Student: The target is a STAS/SEC14 domain-containing protein from Hymenobacteraceae.

Target sequence: MLLTLPKVYYESYAVTIRYDEEQSLGMAVWQGKLRSEEIREAILLCGYVVERYGLTRWLADNRKMRAFSPEDQLWILQNAVPQILTGSLRRMATVVSEDVQHTESIAQIVERTGDTANLVLCDFSEQEAAVEWLLQEF

Starting minibinder: SLEEFIEELIEAVAKYAKARGRKPSDELYQVLRDILVKEEERVTKQGKSDKEIKKSLKLAVKLFLRFIFGGVSNQ

In silico complex, binder last:
């Protein structure tokens, strides 16, 4: 359970980025429409926070996040996926709409042989459950 | 081969997208391939086994799908 709201690192109308060094936790709560520049800045800042504080836990609350343009999607993939793969995160929880929660077919292909030992991904419909899972001891 | 495994993963993503009524652009698949090739090279340089390399490639696909299909609800 998250007893104290993590410190604000960056806040805009579209995303709030927070971190808590003691719990080794970073989080981003996304909302609204995001302009390309703002999306890119926020993604780079999330990566910086993980690297700067050596974070092992990440919460992405994407329930109010709006669709990205094709060009922004390409940029995000090119910059976020490699950074996550090379970074310090060991758990990544995403709070998603129920619609996204039902994306099981590719998960069956990927998860039947297990995830890597370094990073585990898990989806949740509620932030509290995601935080409880993230804060479990390693 | 690991090259063949990468192509299998790309095909799995295409089947996944089709099942959801979507048709990602050729550019999106090229980005996916680039991510997988670079990750394979990175993990191979770490001396990981083929099994461990394949696990890392599967993780990359899972992240890719999260960012492409997992950020918004369907309209």
């Amino acid at each position: 359970m998250l007893l104290t709201l993590p410190k604000v690192y960056y806040e805009s109308y579209a995303v709030t980025i927070r971190y808590d060094e003691e719990q080794s936790l970073g989080m981003a709560v996304w909302q609204g429409k995001l302009r390309s520049e703002e999306i890119r800045e926020a993604i780079l800042l999330c990566g910086y926070v993980v690297e700067r504080y050596g974070l092992t836990r990440w919460l992405a609350d994407n329930r109010k996040m709006r669709a990205f343009s094709p060009e922004d999607q390409l940029w995000i993939l090119q910059n976020a996926v490699p950074q996550i793969l090379t970074g310090s995160l060991r758990r990544m929880a995403t709070v998603v709409s129920e619609d996204v929660q039902h994306t099981e077919s590719i998960a069956q292909i990927v998860e039947r042989t297990g995830d890597t030992a370094n990073l585990v991904l898990c989806d949740f419909s509620e932030q509290e459950a995601a935080v409880e899972w993230l804060l479990q001891e390693f | 081969s690991l090259e063949e495994f990468i192509e299998e993963l790309i095909e799995a993503v295409a089947k996944y997208a089709k099942a959801r009524g979507r048709k990602p652009s050729d550019e999106l698949y090229q980005v996916l391939r680039d991510i997988l090739v670079k990750e394979e090279e990175r993990v191979t340089k770490q001396g990981k086994s083929d099994k461990e390399i394949k696990k890392s490639l599967k993780l990359a696909v899972k992240l890719f799908l999260r960012f492409i299909f997992g950020g918004v609800s369907n309209q």

Tutor: The structures and binding effects are predictions, not measurements, and may be mistaken.

Student: Is the binder edit L28->F deleterious to binding?

Tutor: Yes, it is predicted to be severely deleterious. L28, on the binder's second helix, rests against target L74 and L77. Phenylalanine is hydrophobic too, but yields no reliable binding pose, so its broad ring may suit this patch less well.

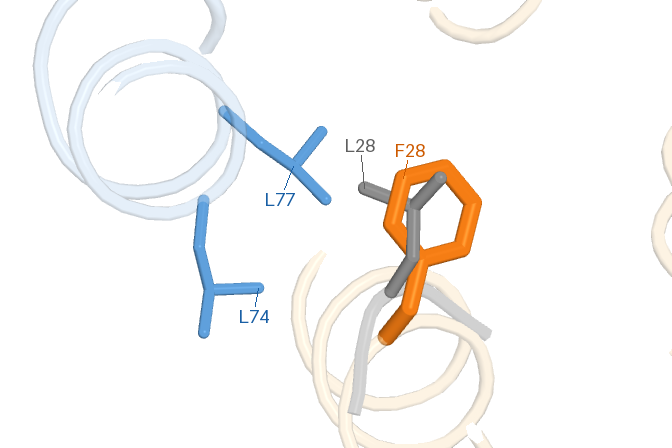
L28->F beside target L74 and L77, with the old side chain gray, the new one orange and target residues blue. Throughout, dashed lines are the polar contacts of just the one model drawn; only those that persist from model to model count as bonds in the text.

Student: Is R66->K an upgrade?

Tutor: No, a large predicted downgrade. R66, on the binder's third helix, touches target T94 and forms a salt bridge with D123. Lysine keeps the charge, yet the pose becomes uncertain, suggesting that charge alone is insufficient in these surroundings.

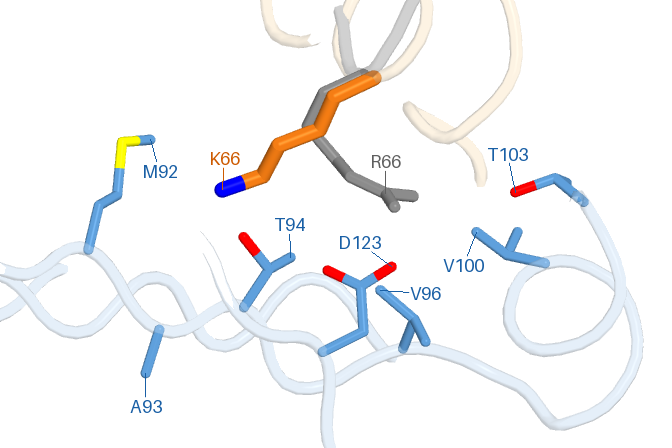
R66->K overlaid on the earlier pose, near target T94 and D123.

Student: What does E27->K do to the binder's affinity?

Tutor: It lowers predicted affinity sharply. E27, on the second helix, lies against target L74, and reversing its charge leaves no dependable pose. That contact doesn't explain so large a loss.

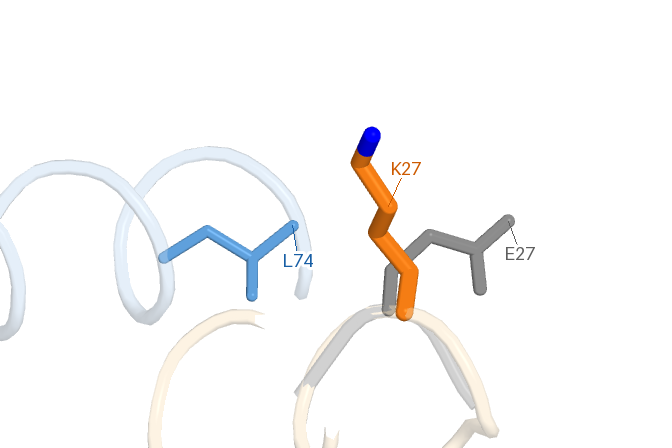
E27->K overlaid on the earlier pose, beside target L74.

Student: Is F67->Y deleterious?

Tutor: Yes, strongly so in the prediction. The third helix's F67 nestles among target I76, A80, V81 and I84. With tyrosine, the binder cannot be placed confidently, perhaps because burying a hydroxyl among nonpolar side chains is costly.

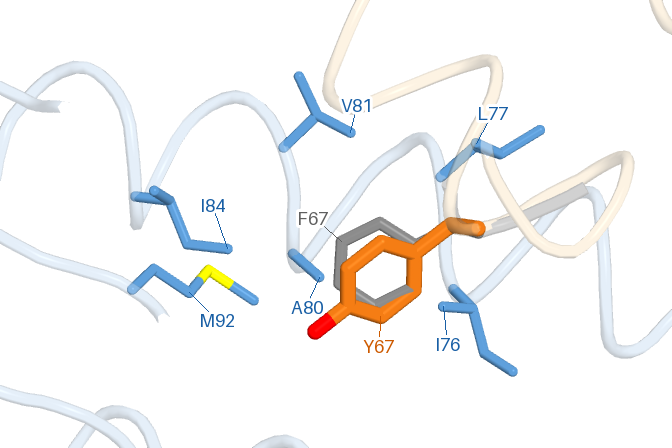
F67->Y overlaid on the earlier pose, among target I76, A80, V81 and I84.

Student: Are L28->V, E39->D and R42->K together an upgrade?

Tutor: No, a steep computed downgrade. Along the second helix, L28 meets target L74 and L77, E39 meets target L85, and R42 touches target T86 and hydrogen-bonds to L85's backbone. All three replacements are shorter, and no clear pose emerges. Lost reach is plausible, but no single edit can be blamed.

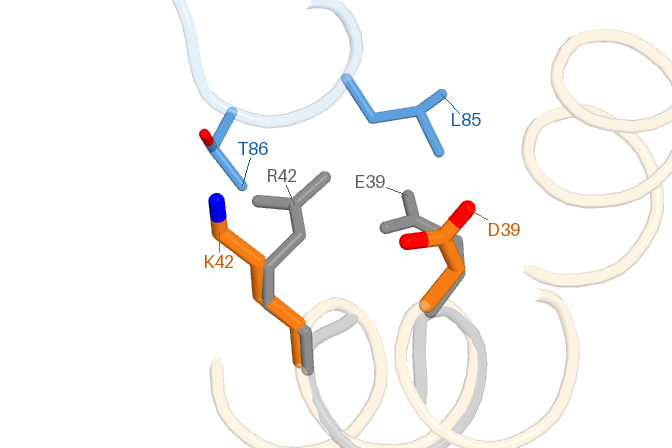
R42->K and E39->D overlaid on the earlier pose, near target L85 and T86.

Student: Is L28->K deleterious to binding?

Tutor: Yes, it is expected to be very deleterious. It puts a charge where leucine covers target L74 and L77, and the pose becomes unreliable. Those leucines probably cannot compensate lysine for lost contact with water.

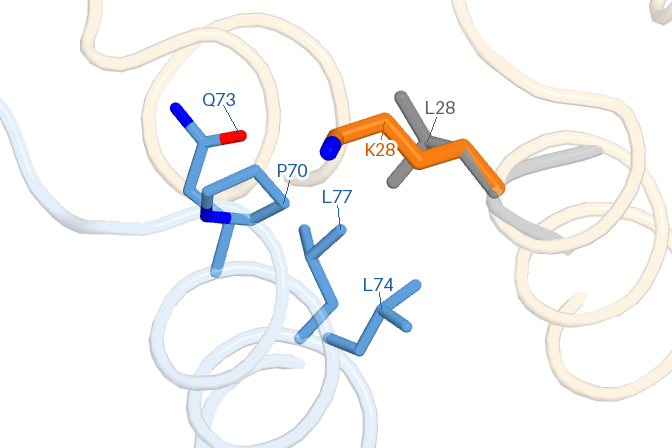
L28->K overlaid on the earlier pose, near target L74 and L77.

Student: Is L63->A an upgrade?

Tutor: No, a major predicted downgrade. L63 extends from the third helix into a cluster of target V81, I84, L85 and L121. Alanine gives no convincing pose, probably because its methyl group leaves that hydrophobic space unfilled.

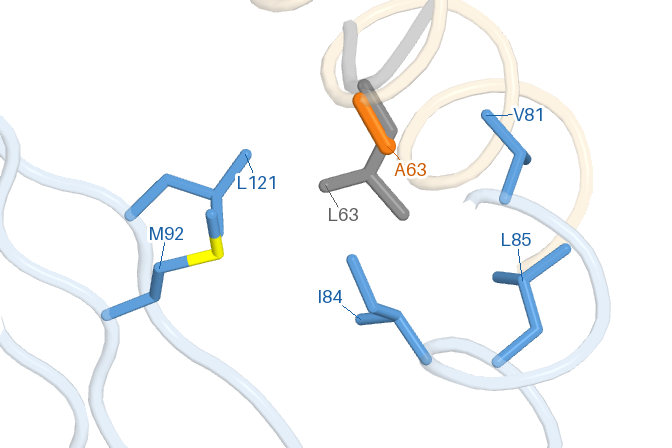
L63->A overlaid on the earlier pose, among target V81, I84, L85 and L121.

Student: What does E39->Y do to affinity?

Tutor: It lowers modelled affinity. Tyrosine keeps glutamate's contact with target L85. Elsewhere, binder V31 gains target L77, but binder I35, K55 and F67 lose target V81, T116 and A80, respectively. The edit seems to disturb the wider fit.

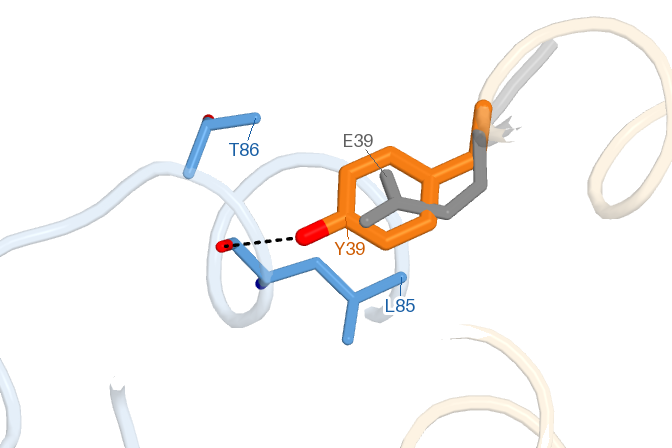
E39->Y beside target L85 and T86.

Student: Is E39->F deleterious?

Tutor: Yes, the predicted harm is large. Whereas glutamate sits against target L85, phenylalanine leaves the binder's placement uncertain. A hydrophobic neighbor apparently does not guarantee that a hydrophobic replacement helps.

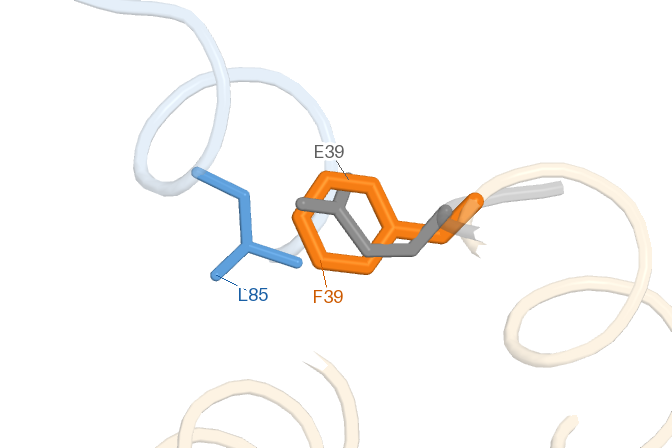
E39->F beside target L85.

Student: Is the combination of K48->N, L59->F and G70->W an upgrade?

Tutor: No, it is modelled as a big downgrade. In the binder's loops, K48 has no consistent target contact and G70 only grazes target N62, V96 and V100. The third helix's L59 fits among target L85, T116, L119 and L121. The variant has no trustworthy pose. Added bulk could be responsible, though this round cannot separate the edits.

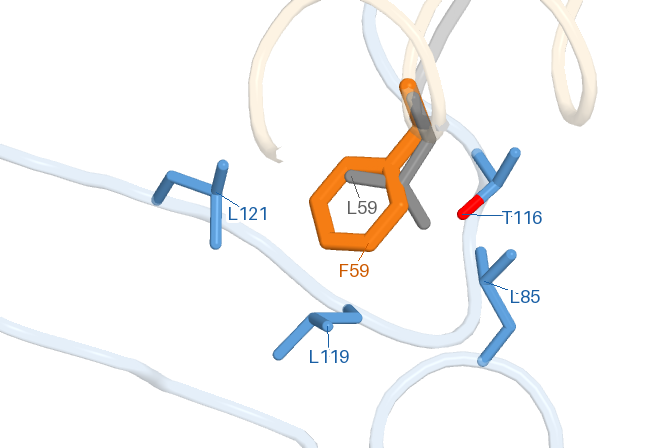
L59->F overlaid on the earlier pose, among target L85, T116, L119 and L121.

Student: What does E39->L do to affinity?

Tutor: It greatly lowers computed affinity. Leucine only brushes target L85, and binder L28, I35 and K55 lose target L74, V81 and T116, respectively. New packing with target L77, M92 and D123 does not compensate. Glutamate may suit an interface edge, with its carbons against L85 and its charge in water.

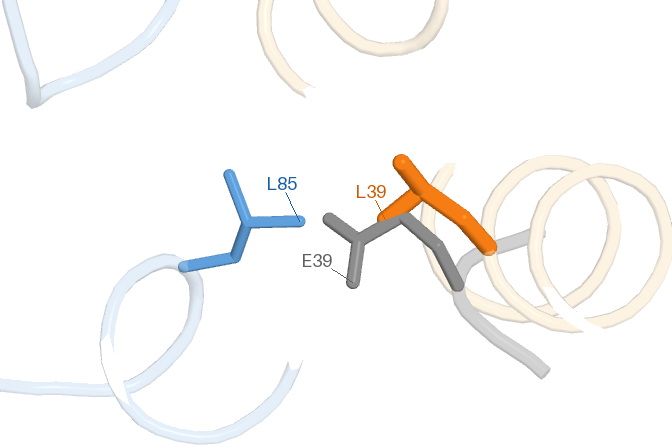
E39->L beside target L85.

Student: Are K58->R, K62->E and L63->P together deleterious?

Tutor: Yes, severely, by prediction. On the third helix, K58 contacts target V110 and T113, K62 forms a salt bridge with target E111, and L63 fills the hydrophobic cluster. No reliable pose survives. Glutamate could repel E111 and proline could disrupt the helix, but their separate effects are unknown.

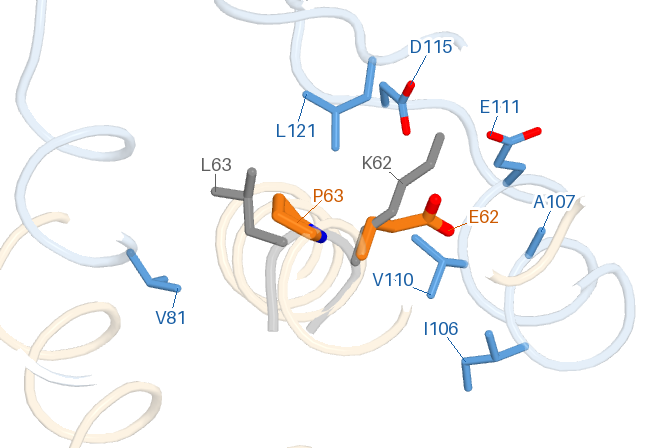
L63->P and K62->E overlaid on the earlier pose, near target V81, E111 and L121.

Student: Is R42->W with V61->E and R66->Y an upgrade?

Tutor: No, a large downgrade is expected. The edits remove the arginines that engage target L85's backbone and D123, and add charge where the third helix's V61 skims target I106 and V110. Any of these could explain why the pose becomes doubtful.

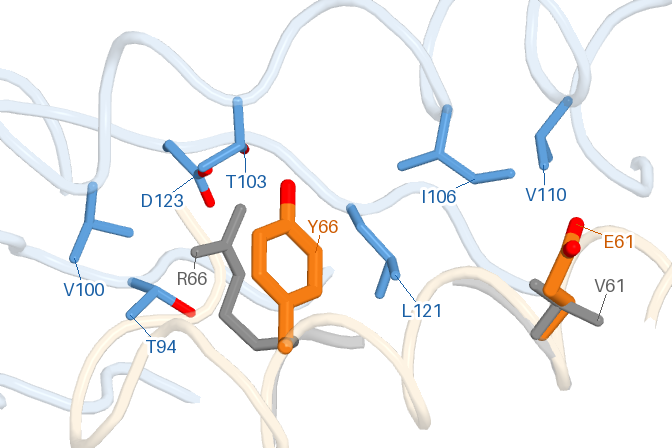
R66->Y and V61->E overlaid on the earlier pose, near target I106, V110 and D123.

Student: What does L63->T do to affinity?

Tutor: It lowers predicted affinity steeply, so the starting sequence remains the best design so far. Threonine is smaller and more polar than leucine and gives no clear pose. Like alanine, it probably underfills the space among target V81, I84, L85 and L121.

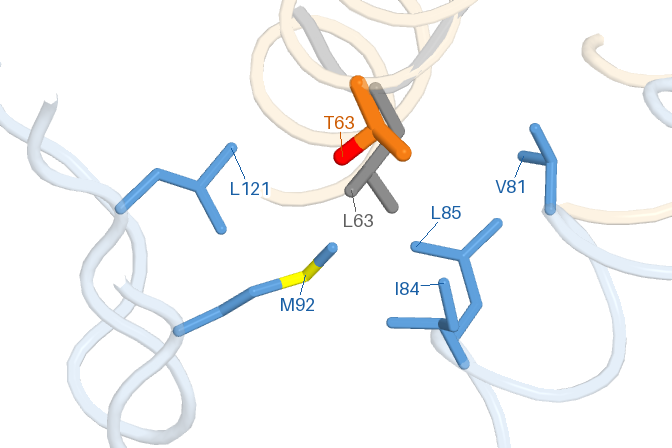
L63->T overlaid on the earlier pose, among target V81, I84, L85 and L121.

Student: Is K58->R alone deleterious?

Tutor: No; it is predicted to be highly advantageous and carries forward into the best design so far. Lysine touches target V110 and hydrogen-bonds to T113, whereas arginine lies against both. Binder K55 loses target T116. Arginine's broad, flat end may cover this surface better, though the contacts hardly explain the size of the gain. The earlier loss with K62->E and L63->P therefore probably comes from one or both of those edits.

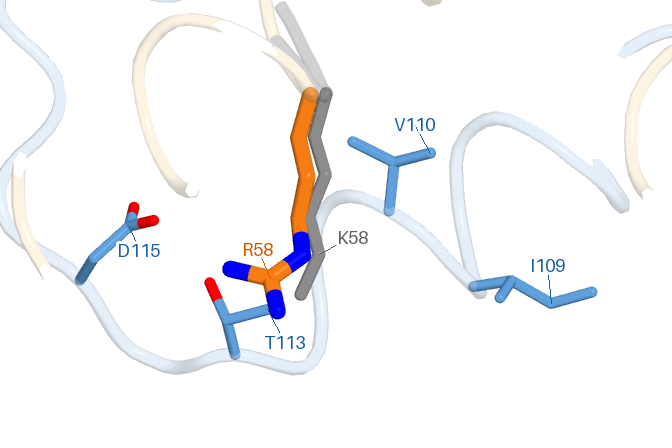
K58->R near target I109, V110, T113 and D115.

Student: Is adding L2->Y, L28->F and S73->Q an upgrade?

Tutor: No, a large predicted downgrade from the best design so far. Position 2, on the first helix, has no lasting target contact either way. Binder L28 touches target L74 in this background, while F28 also reaches Q73 and L77. The binder's loop residue 73 goes from grazing target M65 and A67 to hydrogen-bonding with target R63's backbone. These added contacts leave the loss unexplained.

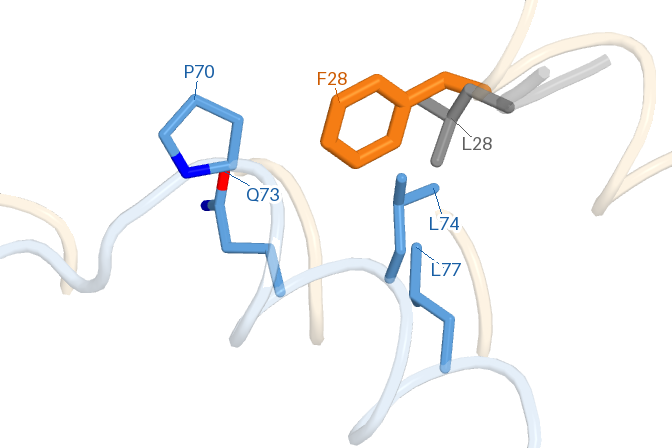
L28->F near target P70, Q73, L74 and L77.

Student: What do L28->F, L65->I and S73->Q do to affinity?

Tutor: They lower modelled affinity greatly and are not kept. Binder F28 meets target L74 and L77, but position 65, on the third helix, trades packing against target I106 for a faint touch of E104. Binder Q73 merely brushes target R66. The pose shifts, creating some contacts and breaking others, including binder R42's hydrogen bond to target L85's backbone. L28->F is suspect given its earlier showing, but is not isolated here.

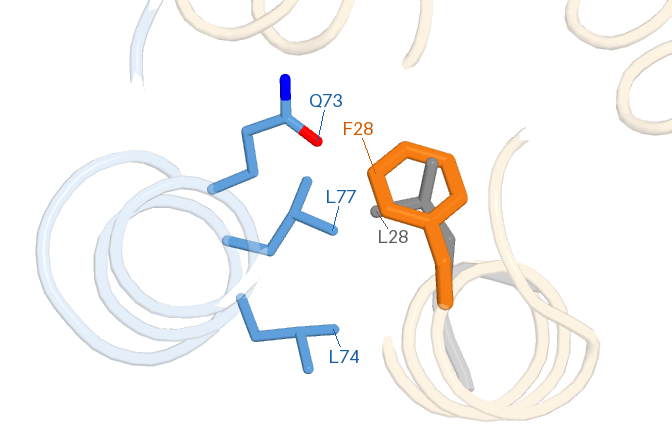
L28->F near target Q73, L74 and L77.

Student: Are R66->K, I68->V and F69->M together deleterious?

Tutor: No; they are predicted to be advantageous, and all three third-helix edits carry forward. Binder K66 keeps the salt bridge to target D123 and leans on L121 instead of T94. Binder V68 retains target Q73 and L77 and adds I76. Binder M69 grazes target Q73, whereas phenylalanine grazes V100 and T103. The binder's L28 and V31 also gain packing, while its I35 loses target V81 and its Y16 and L65 lose target I106.

No single edit earns the credit. Since R66->K alone fares badly in the starting design, its effect seems to depend on the surrounding sequence.

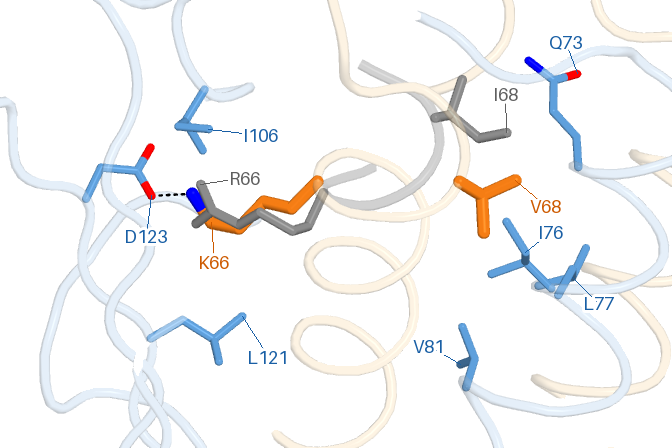
R66->K and I68->V near target Q73, I76, L77, L121 and D123.

Student: Which design comes out best overall?

Tutor: The one carrying K58->R, R66->K, I68->V and F69->M. It is predicted to bind far better than the start, with a confidently modelled interface.

Its sequence is: SLEEFIEELIEAVAKYAKARGRKPSDELYQVLRDILVKEEERVTKQGKSDKEIKKSLRLAVKLFLKFVMGGVSNQ

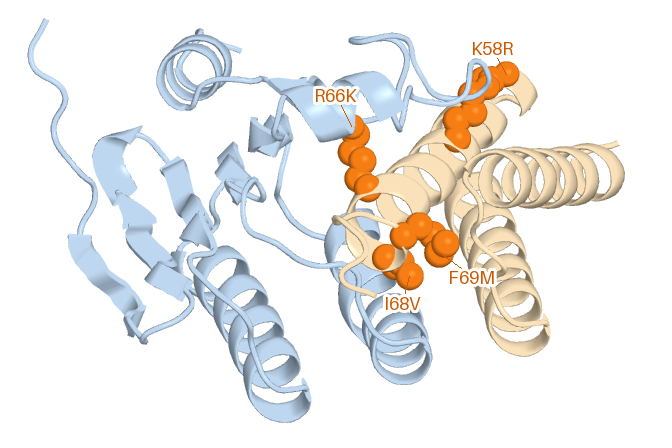
The final complex, with the target pale blue, the binder pale orange and side chains that differ from the start as orange spheres.

Student: What does this target want from a binder?

Tutor: The predictions favor a closely fitted hydrophobic face on the second and third helices. Binder L28 and V31 cover target L74 and L77, binder L59 and L63 meet the cluster around target L85 and L121, and binder V68 lies against target I76 and L77. Binder F67, which ends up against target M92, is favored over tyrosine.

Around that face, they favor long, charged side chains on the binder. Arginine at 58 is the clearest gain, and in the final model it hydrogen-bonds to target I109's backbone. Position 66 supplies a positive charge for target D123, with lysine succeeding only alongside other edits. Glutamate is preferred at 27 and 39, while R42 and K62 are reasonable to keep, though neither is tested alone.

They disfavor small or polar residues at binder position 63, phenylalanine or lysine at 28, lysine at 27, and leucine or aromatic rings at 39. Extra bulk and extra contacts do not by themselves improve predicted binding.